The binder covers a patch of arsenate reductase from Chitinophagaceae where loops meet helices, and where basic side chains lie beside exposed leucines and alanines. It is a nanobody that makes contact mostly through an acidic CDR3, with some help from CDR2.

Target sequence: MITLLHINTCSKSRCALDFVQTSHQEFEIRDYIADPLNKAELQDLLEKLKAKPLDIIRKGALLFKEQYEGKVLSDAEWIEVLVEHPALLERPILIDGEVALVGRPPERIAAYLQTKG

Starting nanobody: QVQLVESGGGLVQAGGSLRLSCAVSGRISSNNAAGWFRQAPGKEREFVATILWSSGRTLYADSVKGRFTISRDTAKNMVFLQMNSLKIEDTALYYCAVAQVYEDDLYDDPDEYEYWGQGTQVTVSS

Here is the predicted structure of the unmutated complex.
């Protein structure tokens, strides 16, 4: 079962959705703004991505630049930042069992879907 | 769907002033920001200024602080950039752009902006 972490106002997220829809794979959409990921879900996501929390934070946001940029926080503390500010989560993200990937560029999602069997 | 049309570019002497306008058609709401970016030949697109549609809160690139002023007219769906004390290095194609914002945040990253105009050229001569 594929889950796409998605927000409709993001063009790259819409592009990833188009790829998933045309793949004819079973999938779910998670609107991570309306239904934010909790701490356990973020920890699980990061393990699947093989990533650190900072790798999936939108650093171009003024909120990040004013309150967090340059600070030395633990991974647990960065996860709490993402819990408190779901909009700072990078998107889109595809989750498929034990695999996850960030769809930037969205063509990474298309390539994954073509190799899935 | 949002369409953006810039105007007001042109040739101006260093030290002079120019005002850019951006007409925004389609839906723009309290959860949007509108901004200006610029691109000189051979360079990456550079943030200039952005404004929160709801409150008028602004963010400026350091290179333009004190010289440029962004504003918006919510009744006419227009965004403006007043450029004073122009320098040769301000020469660029200037783009209007719109982003969806959350928690009244603002962005200087062009990747956050979903809608773009085609640009208006500003050329500053010595």
């Amino acid at each position: 079962m594929i889950t796409l972490l998605h927000i409709n106002t993001c063009s790259k997220s819409r592009c990833a959705l188009d790829f998933v829809q045309t793949s004819h794979q079973e999938f779910e959409i998670r609107d991570y703004i309306a239904d934010p990921l909790n701490k356990a879900e973020l920890q699980d996501l990061l393990e699947k991505l093989k990533a650190k929390p900072l790798d999936i934070i939108r650093k171009g946001a003024l909120l990040f630049k004013e309150q967090y940029e340059g600070k030395v926080l633990s991974d647990a503390e960065w996860i709490e930042v993402l819990v408190e500010h779901p909009a700072l989560l990078e998107r889109p993200i595809l989750i498929d069992g034990e695999v996850a990937l960030v769809g930037r560029p969205p063509e990474r999602i298309a390539a994954y879907l073509q190799t899935k069997g | 769907q949002v369409q953006l049309v810039e105007s007001g570019g042109g040739l101006v002497q260093a030290g002079g002033s120019l005002r850019l306008s951006c007409a925004v058609s389609g839906r723009i709401s309290s959860n949007n920001a509108a901004g200006w970016f610029r691109q000189a030949p051979g360079k990456e697109r550079e943030f200039v200024a952005t404004i929160l549609w709801s409150s008028g809160r602004t963010l400026y690139a350091d290179s333009v602080k004190g010289r440029f002023t962004i504003s918006r007219d919510t009744a006419k769906n227009m965004v403006f950039l007043q450029m004073n004390s122009l320098k040769i290095e301000d020469t660029a194609l200037y783009y209007c752009a719109v982003a969806q914002v959350y928690e009244d945040d603002l962005y200087d990253d062009p990747d956050e902006y979903e809608y773009w105009g085609q640009g208006t050229q500003v050329t500053v001569s010595s």

Numbering runs sequentially along each chain, with no antibody scheme. All structures and interface effects here are computed, not measured. Each mutant is built on, and compared with, the best design so far, called the template.

## Mutant 1: Y102L and D108V

Think of Y102L with D108V as a large downgrade to predicted binding. In the template's CDR3, Tyr102 hydrogen-bonds to target Thr9 and rests against Ile33 and Ala87. Asp108 pairs with target Lys65 and bonds backbone to backbone with Gly60. The mutations remove a hydroxyl and a charge, and no reliable pose emerges, so either could be responsible.

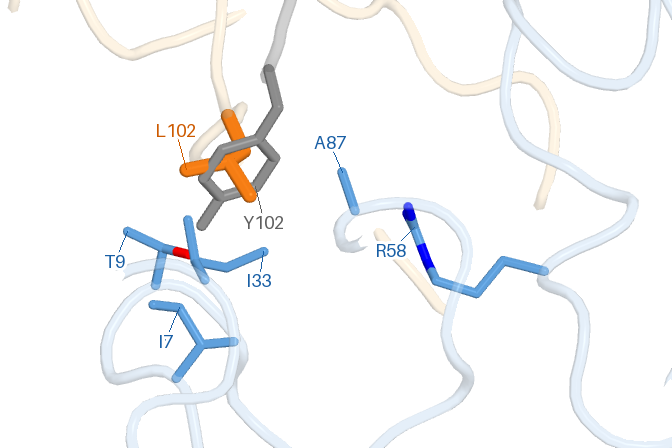
Y102L near target Thr9, Ile33 and Ala87, with the old side chain gray, the new one orange and target residues blue. Dashes in these pictures mark polar contacts in a single prediction; the text counts only contacts that most of the models share.

## Mutant 2: R57T and D105E

Consider R57T with D105E, which sharply worsens predicted binding. Arg57 in CDR2 forms a salt bridge with target Glu66 that threonine cannot supply. Asp105 in CDR3 hydrogen-bonds to the backbone of target Leu62 and Leu63, where glutamate may be too long. The mutant's placement is uncertain, so both explanations are inferences.

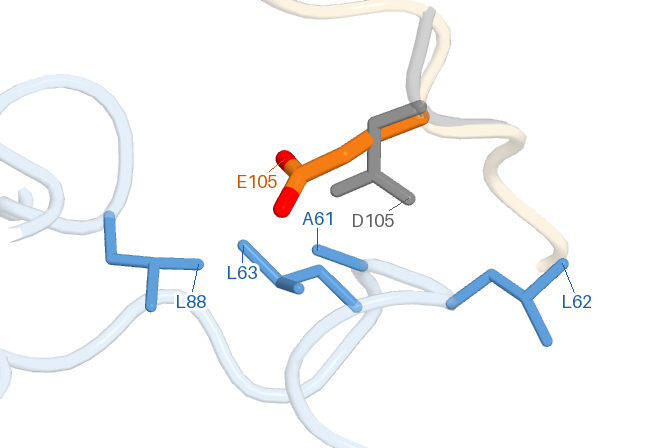
D105E near target Ala61, Leu62 and Leu63, laid onto the template's pose.

## Mutant 3: Q100N and D108T

Following Q100N and D108T, predicted binding drops steeply. Gln100 in CDR3 lies against target Thr9, and the shorter asparagine may not reach it. Threonine at 108 has no charge to offer target Lys65. The complex is too uncertain to show new contacts.

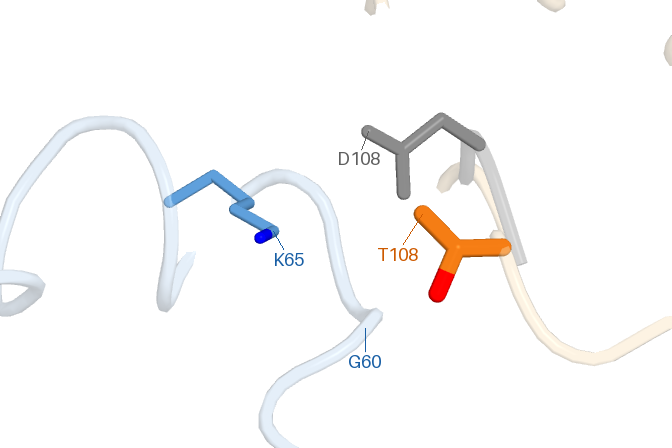
D108T beside target Gly60 and Lys65.

## Mutant 4: Y102R and D108N

Y102R with D108N is predicted to strongly disfavor complex formation. Arginine brings a positive charge to the ring's site by target Ile33 and Ala87, while asparagine keeps Asp108's shape but neutralizes it. Both shifts plausibly suit this basic surface poorly, though there is no dependable pose to check.

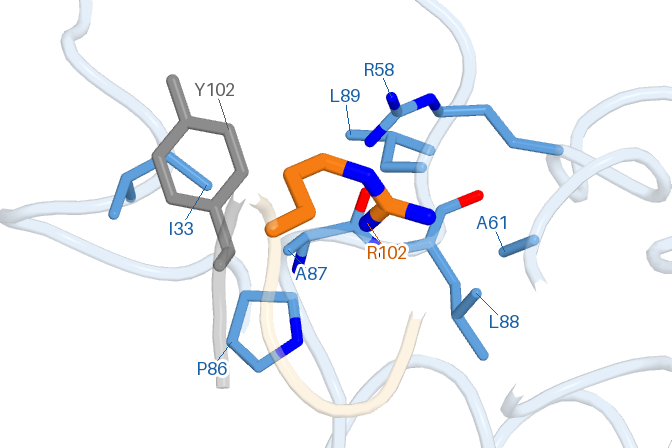
Y102R near target Ile33, Arg58 and Ala87, superposed on the template's pose.

## Mutant 5: R57V and D109G

The R57V/D109G variant is predicted to bind much worse, with no settled placement. Valine gives up the pairing with target Glu66. Asp109 in CDR3 only grazes target Gly60, but glycine there removes a charge and may loosen the loop.

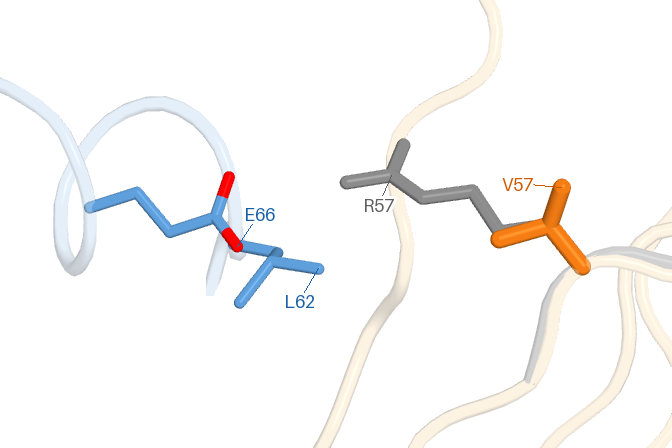
R57V near target Leu62 and Glu66, overlaid on the template's pose.

## Mutant 6: Y102I and L106Q

Think of Y102I with L106Q as a major setback for predicted binding. Isoleucine lacks the ring and hydroxyl that Tyr102 presents to the target. Leu106 in CDR3 nestles against target Leu62, and their backbones hydrogen-bond. Polar glutamine is probably a poorer partner for that leucine, but the mutant's pose is unresolved.

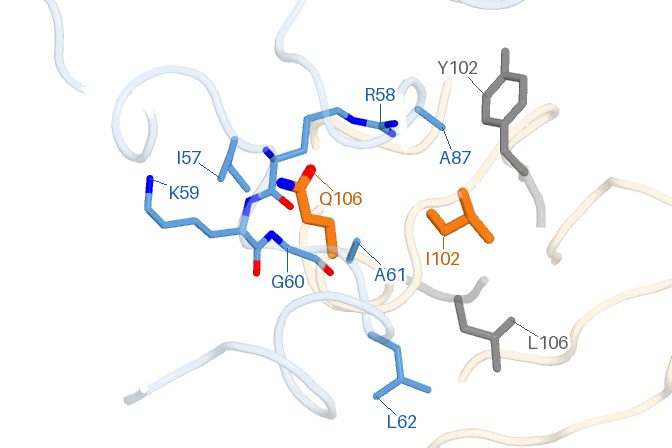
Y102I and L106Q near target Ala61, Leu62 and Ala87, laid onto the template's pose.

## Mutant 7: D109M

Consider D109M, which by itself greatly weakens predicted binding and leaves no trustworthy pose. Asp109's faint contact with target Gly60 doesn't explain that. Its charge or its effect on loop shape may matter, which would also fit the result with glycine.

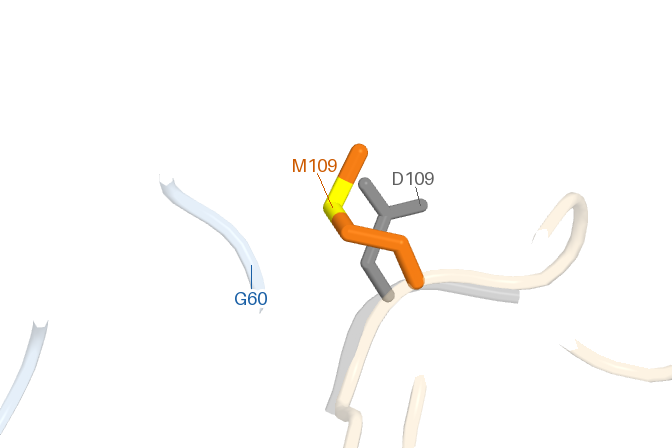
D109M beside target Gly60.

## Mutant 8: D104Y and E112D

Following D104Y and E112D, predicted binding is greatly enhanced. In CDR3, position 104 has no stable target contact before or after. Asp112 keeps glutamate's salt bridges with target Arg58 and Arg91, and binder Asp108 now nestles against target Gly60. A shorter acid may seat the loop more snugly, though this pair cannot separate the mutations' effects. Both go into the template.

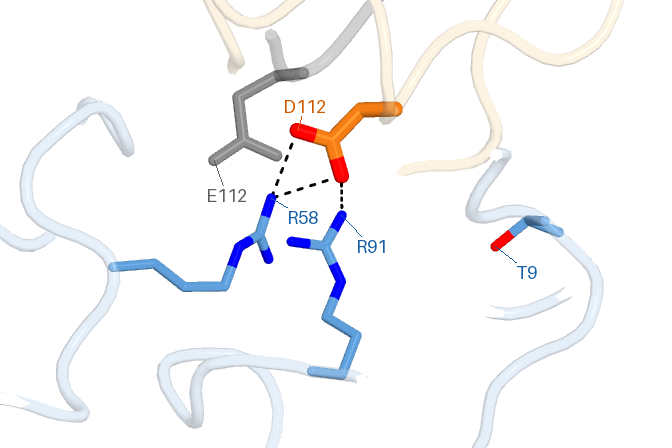
E112D with target Thr9, Arg58 and Arg91.

## Mutant 9: L106M and D112H

L106M with D112H is expected to heavily disfavor complex formation. Methionine keeps a hydrophobic side chain for target Leu62, but histidine removes the negative charge facing target Arg58 and Arg91. That looks like the harsher change, although no convincing pose is available to confirm it.

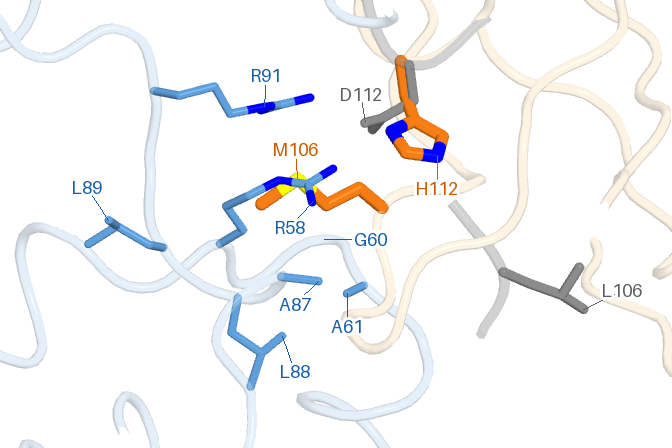
L106M and D112H near target Arg58, Ala61 and Arg91, overlaid on the template's pose.

## Mutant 10: E114Q

The E114Q variant is predicted to bind the target better. In this template, Glu114 in CDR3 only brushes target Thr9 and Arg14. Glutamine settles against Thr9 and hydrogen-bonds to its backbone, probably helped by an amide that can donate where a carboxylate cannot. Binder Tyr102 also picks up a hydrogen bond to Thr9. Gln114 joins the template.

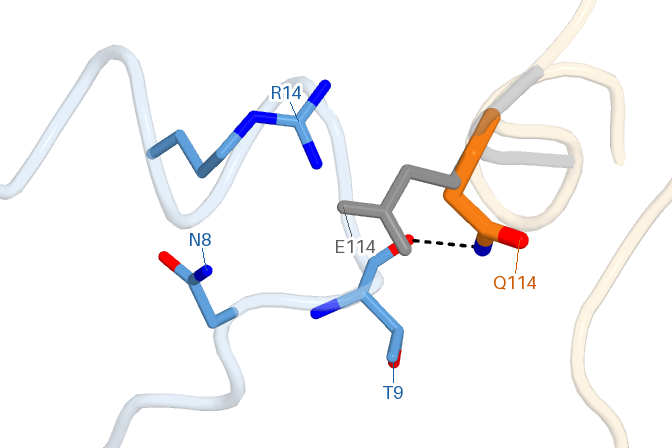
E114Q near target Asn8, Thr9 and Arg14.

## Mutant 11: D108G and D111N

Think of D108G with D111N as a severe downgrade to modelled binding, with no clear pose. Asp111 in CDR3 forms salt bridges with target Lys12 and Arg104 and hydrogen-bonds to Ser11. Asparagine could keep the hydrogen bonding but not the charge pairing. Glycine at 108 also removes the side chain resting against target Gly60.

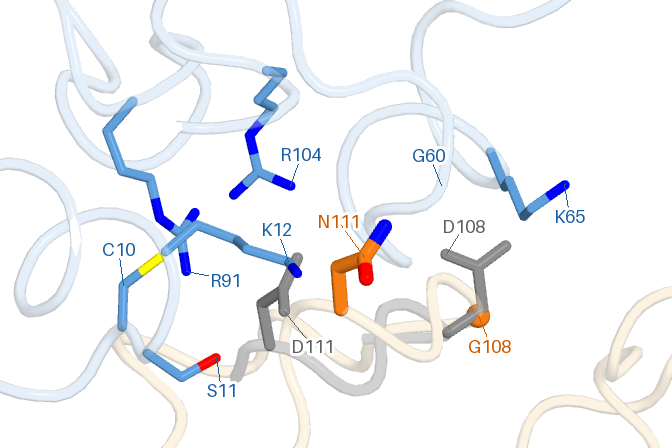
D111N and D108G near target Ser11, Lys12, Gly60 and Arg104.

## Mutant 12: T58S and D111Y

Consider T58S with D111Y, which makes computed binding far worse. Binder Thr58 in CDR2 hardly meets target Leu62, and serine is a mild swap. Tyrosine puts a bulky, neutral ring where Asp111 engages target Lys12 and Arg104. Lost charge would fit both replacements at 111, but neither is tested alone, and this pose is also unreliable.

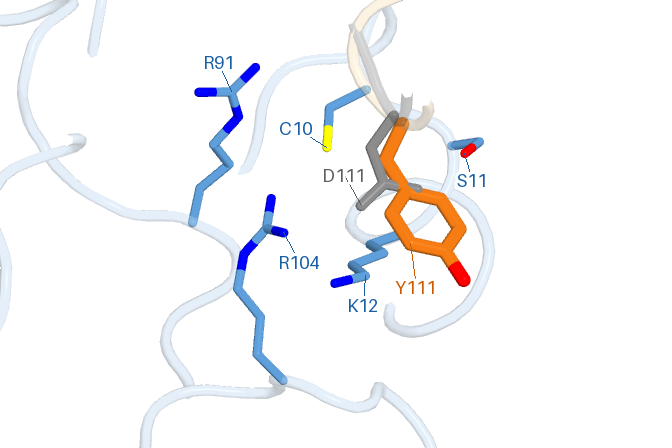
D111Y near target Ser11, Lys12 and Arg104.

## Mutant 13: A99G and V101T

Following A99G and V101T, predicted binding improves. Neither CDR3 position keeps up a contact with the target, before or after, so contacts don't explain the gain. Added flexibility or polarity may help the loop settle. Both mutations are carried into the template.

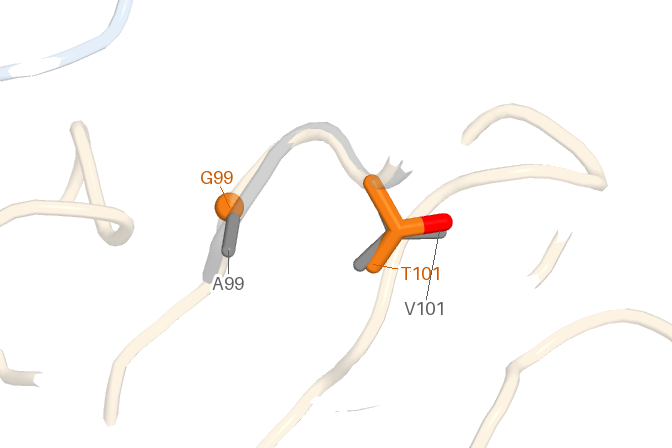
A99G and V101T, with no target residue close enough to draw.

## Mutant 14: L106W and Q114N

L106W with Q114N is predicted to work strongly against complex formation. Tryptophan may be too bulky for Leu106's place against target Leu62, and asparagine may fall short of the Thr9 backbone that Gln114 reaches. Without a credible pose, neither can be singled out.

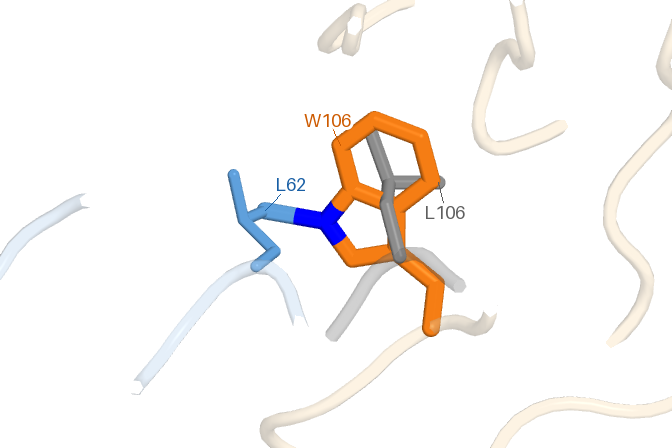
L106W beside target Leu62.

## Mutant 15: D112E

The D112E variant, which restores the starting residue, is predicted to bind much worse. Glutamate still pairs with target Arg58 and Arg91, but binder Asp109 loses the salt bridge to Arg91 that it has in this template. The extra methylene probably disturbs how the acids share that arginine. This single mutation supports a role for Asp112 in mutant 8's gain.

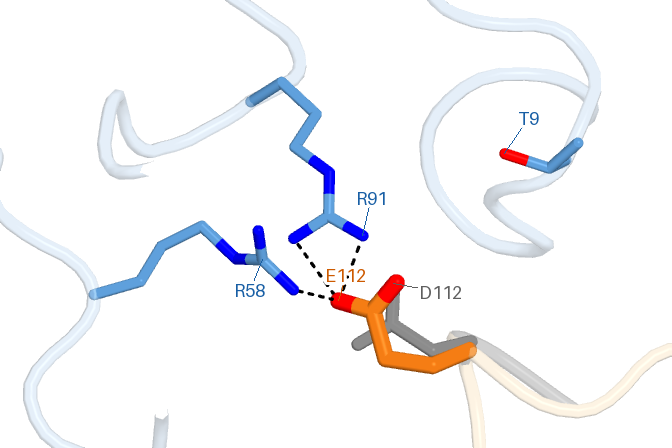
D112E with target Thr9, Arg58 and Arg91.

## Mutant 16: L106M and Y107N

Think of L106M with Y107N as a large step down in predicted binding. Methionine preserves leucine's packing and backbone bond with target Leu62. Tyr107 in CDR3 lies against target Arg58 and Ala61, whereas asparagine reaches only Ala61. Binder Tyr102 loses target Ala87, and new contacts from Tyr102 to Thr9, Asp105 to Leu62 and Asp108 to Gly60 don't compensate. The missing ring is a plausible cause, though methionine may contribute.

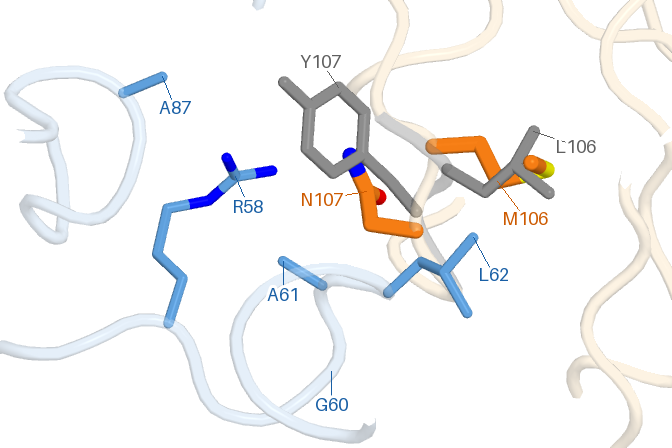
Y107N and L106M near target Arg58, Ala61 and Leu62.

## What this target wants

The best design is mutant 13, carrying A99G, V101T, D104Y, E112D and E114Q. It is predicted to bind far better than the start, and its interface is modelled with confidence.

Final sequence: QVQLVESGGGLVQAGGSLRLSCAVSGRISSNNAAGWFRQAPGKEREFVATILWSSGRTLYADSVKGRFTISRDTAKNMVFLQMNSLKIEDTALYYCAVGQTYEYDLYDDPDDYQYWGQGTQVTVSS

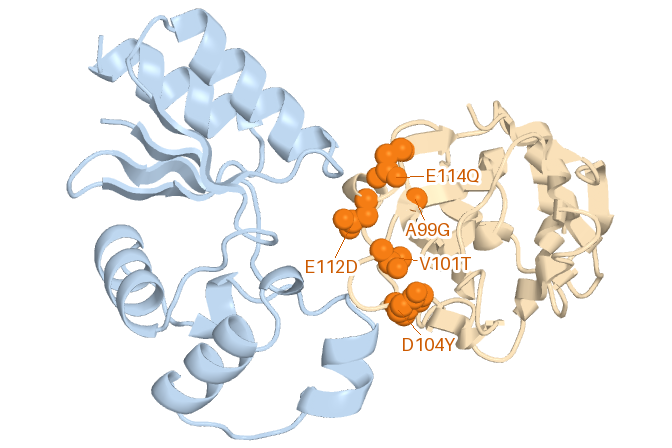
The final complex, with the target pale blue, the binder pale orange and side chains that differ from the start as orange spheres.

The predictions favor a cluster of short acids in CDR3: Asp109 for target Arg91 and Arg104, Asp111 for Lys12 and Arg104, and Asp112 for Arg58 and Arg91. Length matters as well as charge, since even glutamate at 112 fares much worse. At 114, they favor glutamine, whose neutral amide bonds to the target's Thr9 backbone.

Around these, the modelled interface uses Tyr102 against target Ile7, Thr9, Ile33 and Ala87, Leu106 against Leu62, and Tyr107 against Arg58 and Ala61. Binder Asp105 bonds to the backbone of target Leu62 and Leu63, Asp108 sits by Gly60, and Arg57 pairs with Glu66. These positions and Asp111 are only ever changed in double mutants, so their individual importance is less certain.

On these predictions, avoid neutralizing or lengthening the contacting aspartates, removing those tyrosine rings or Arg57's charge, and putting polar or bulky side chains at 106. The noncontacting positions 99, 101 and 104 appear to leave more room for change.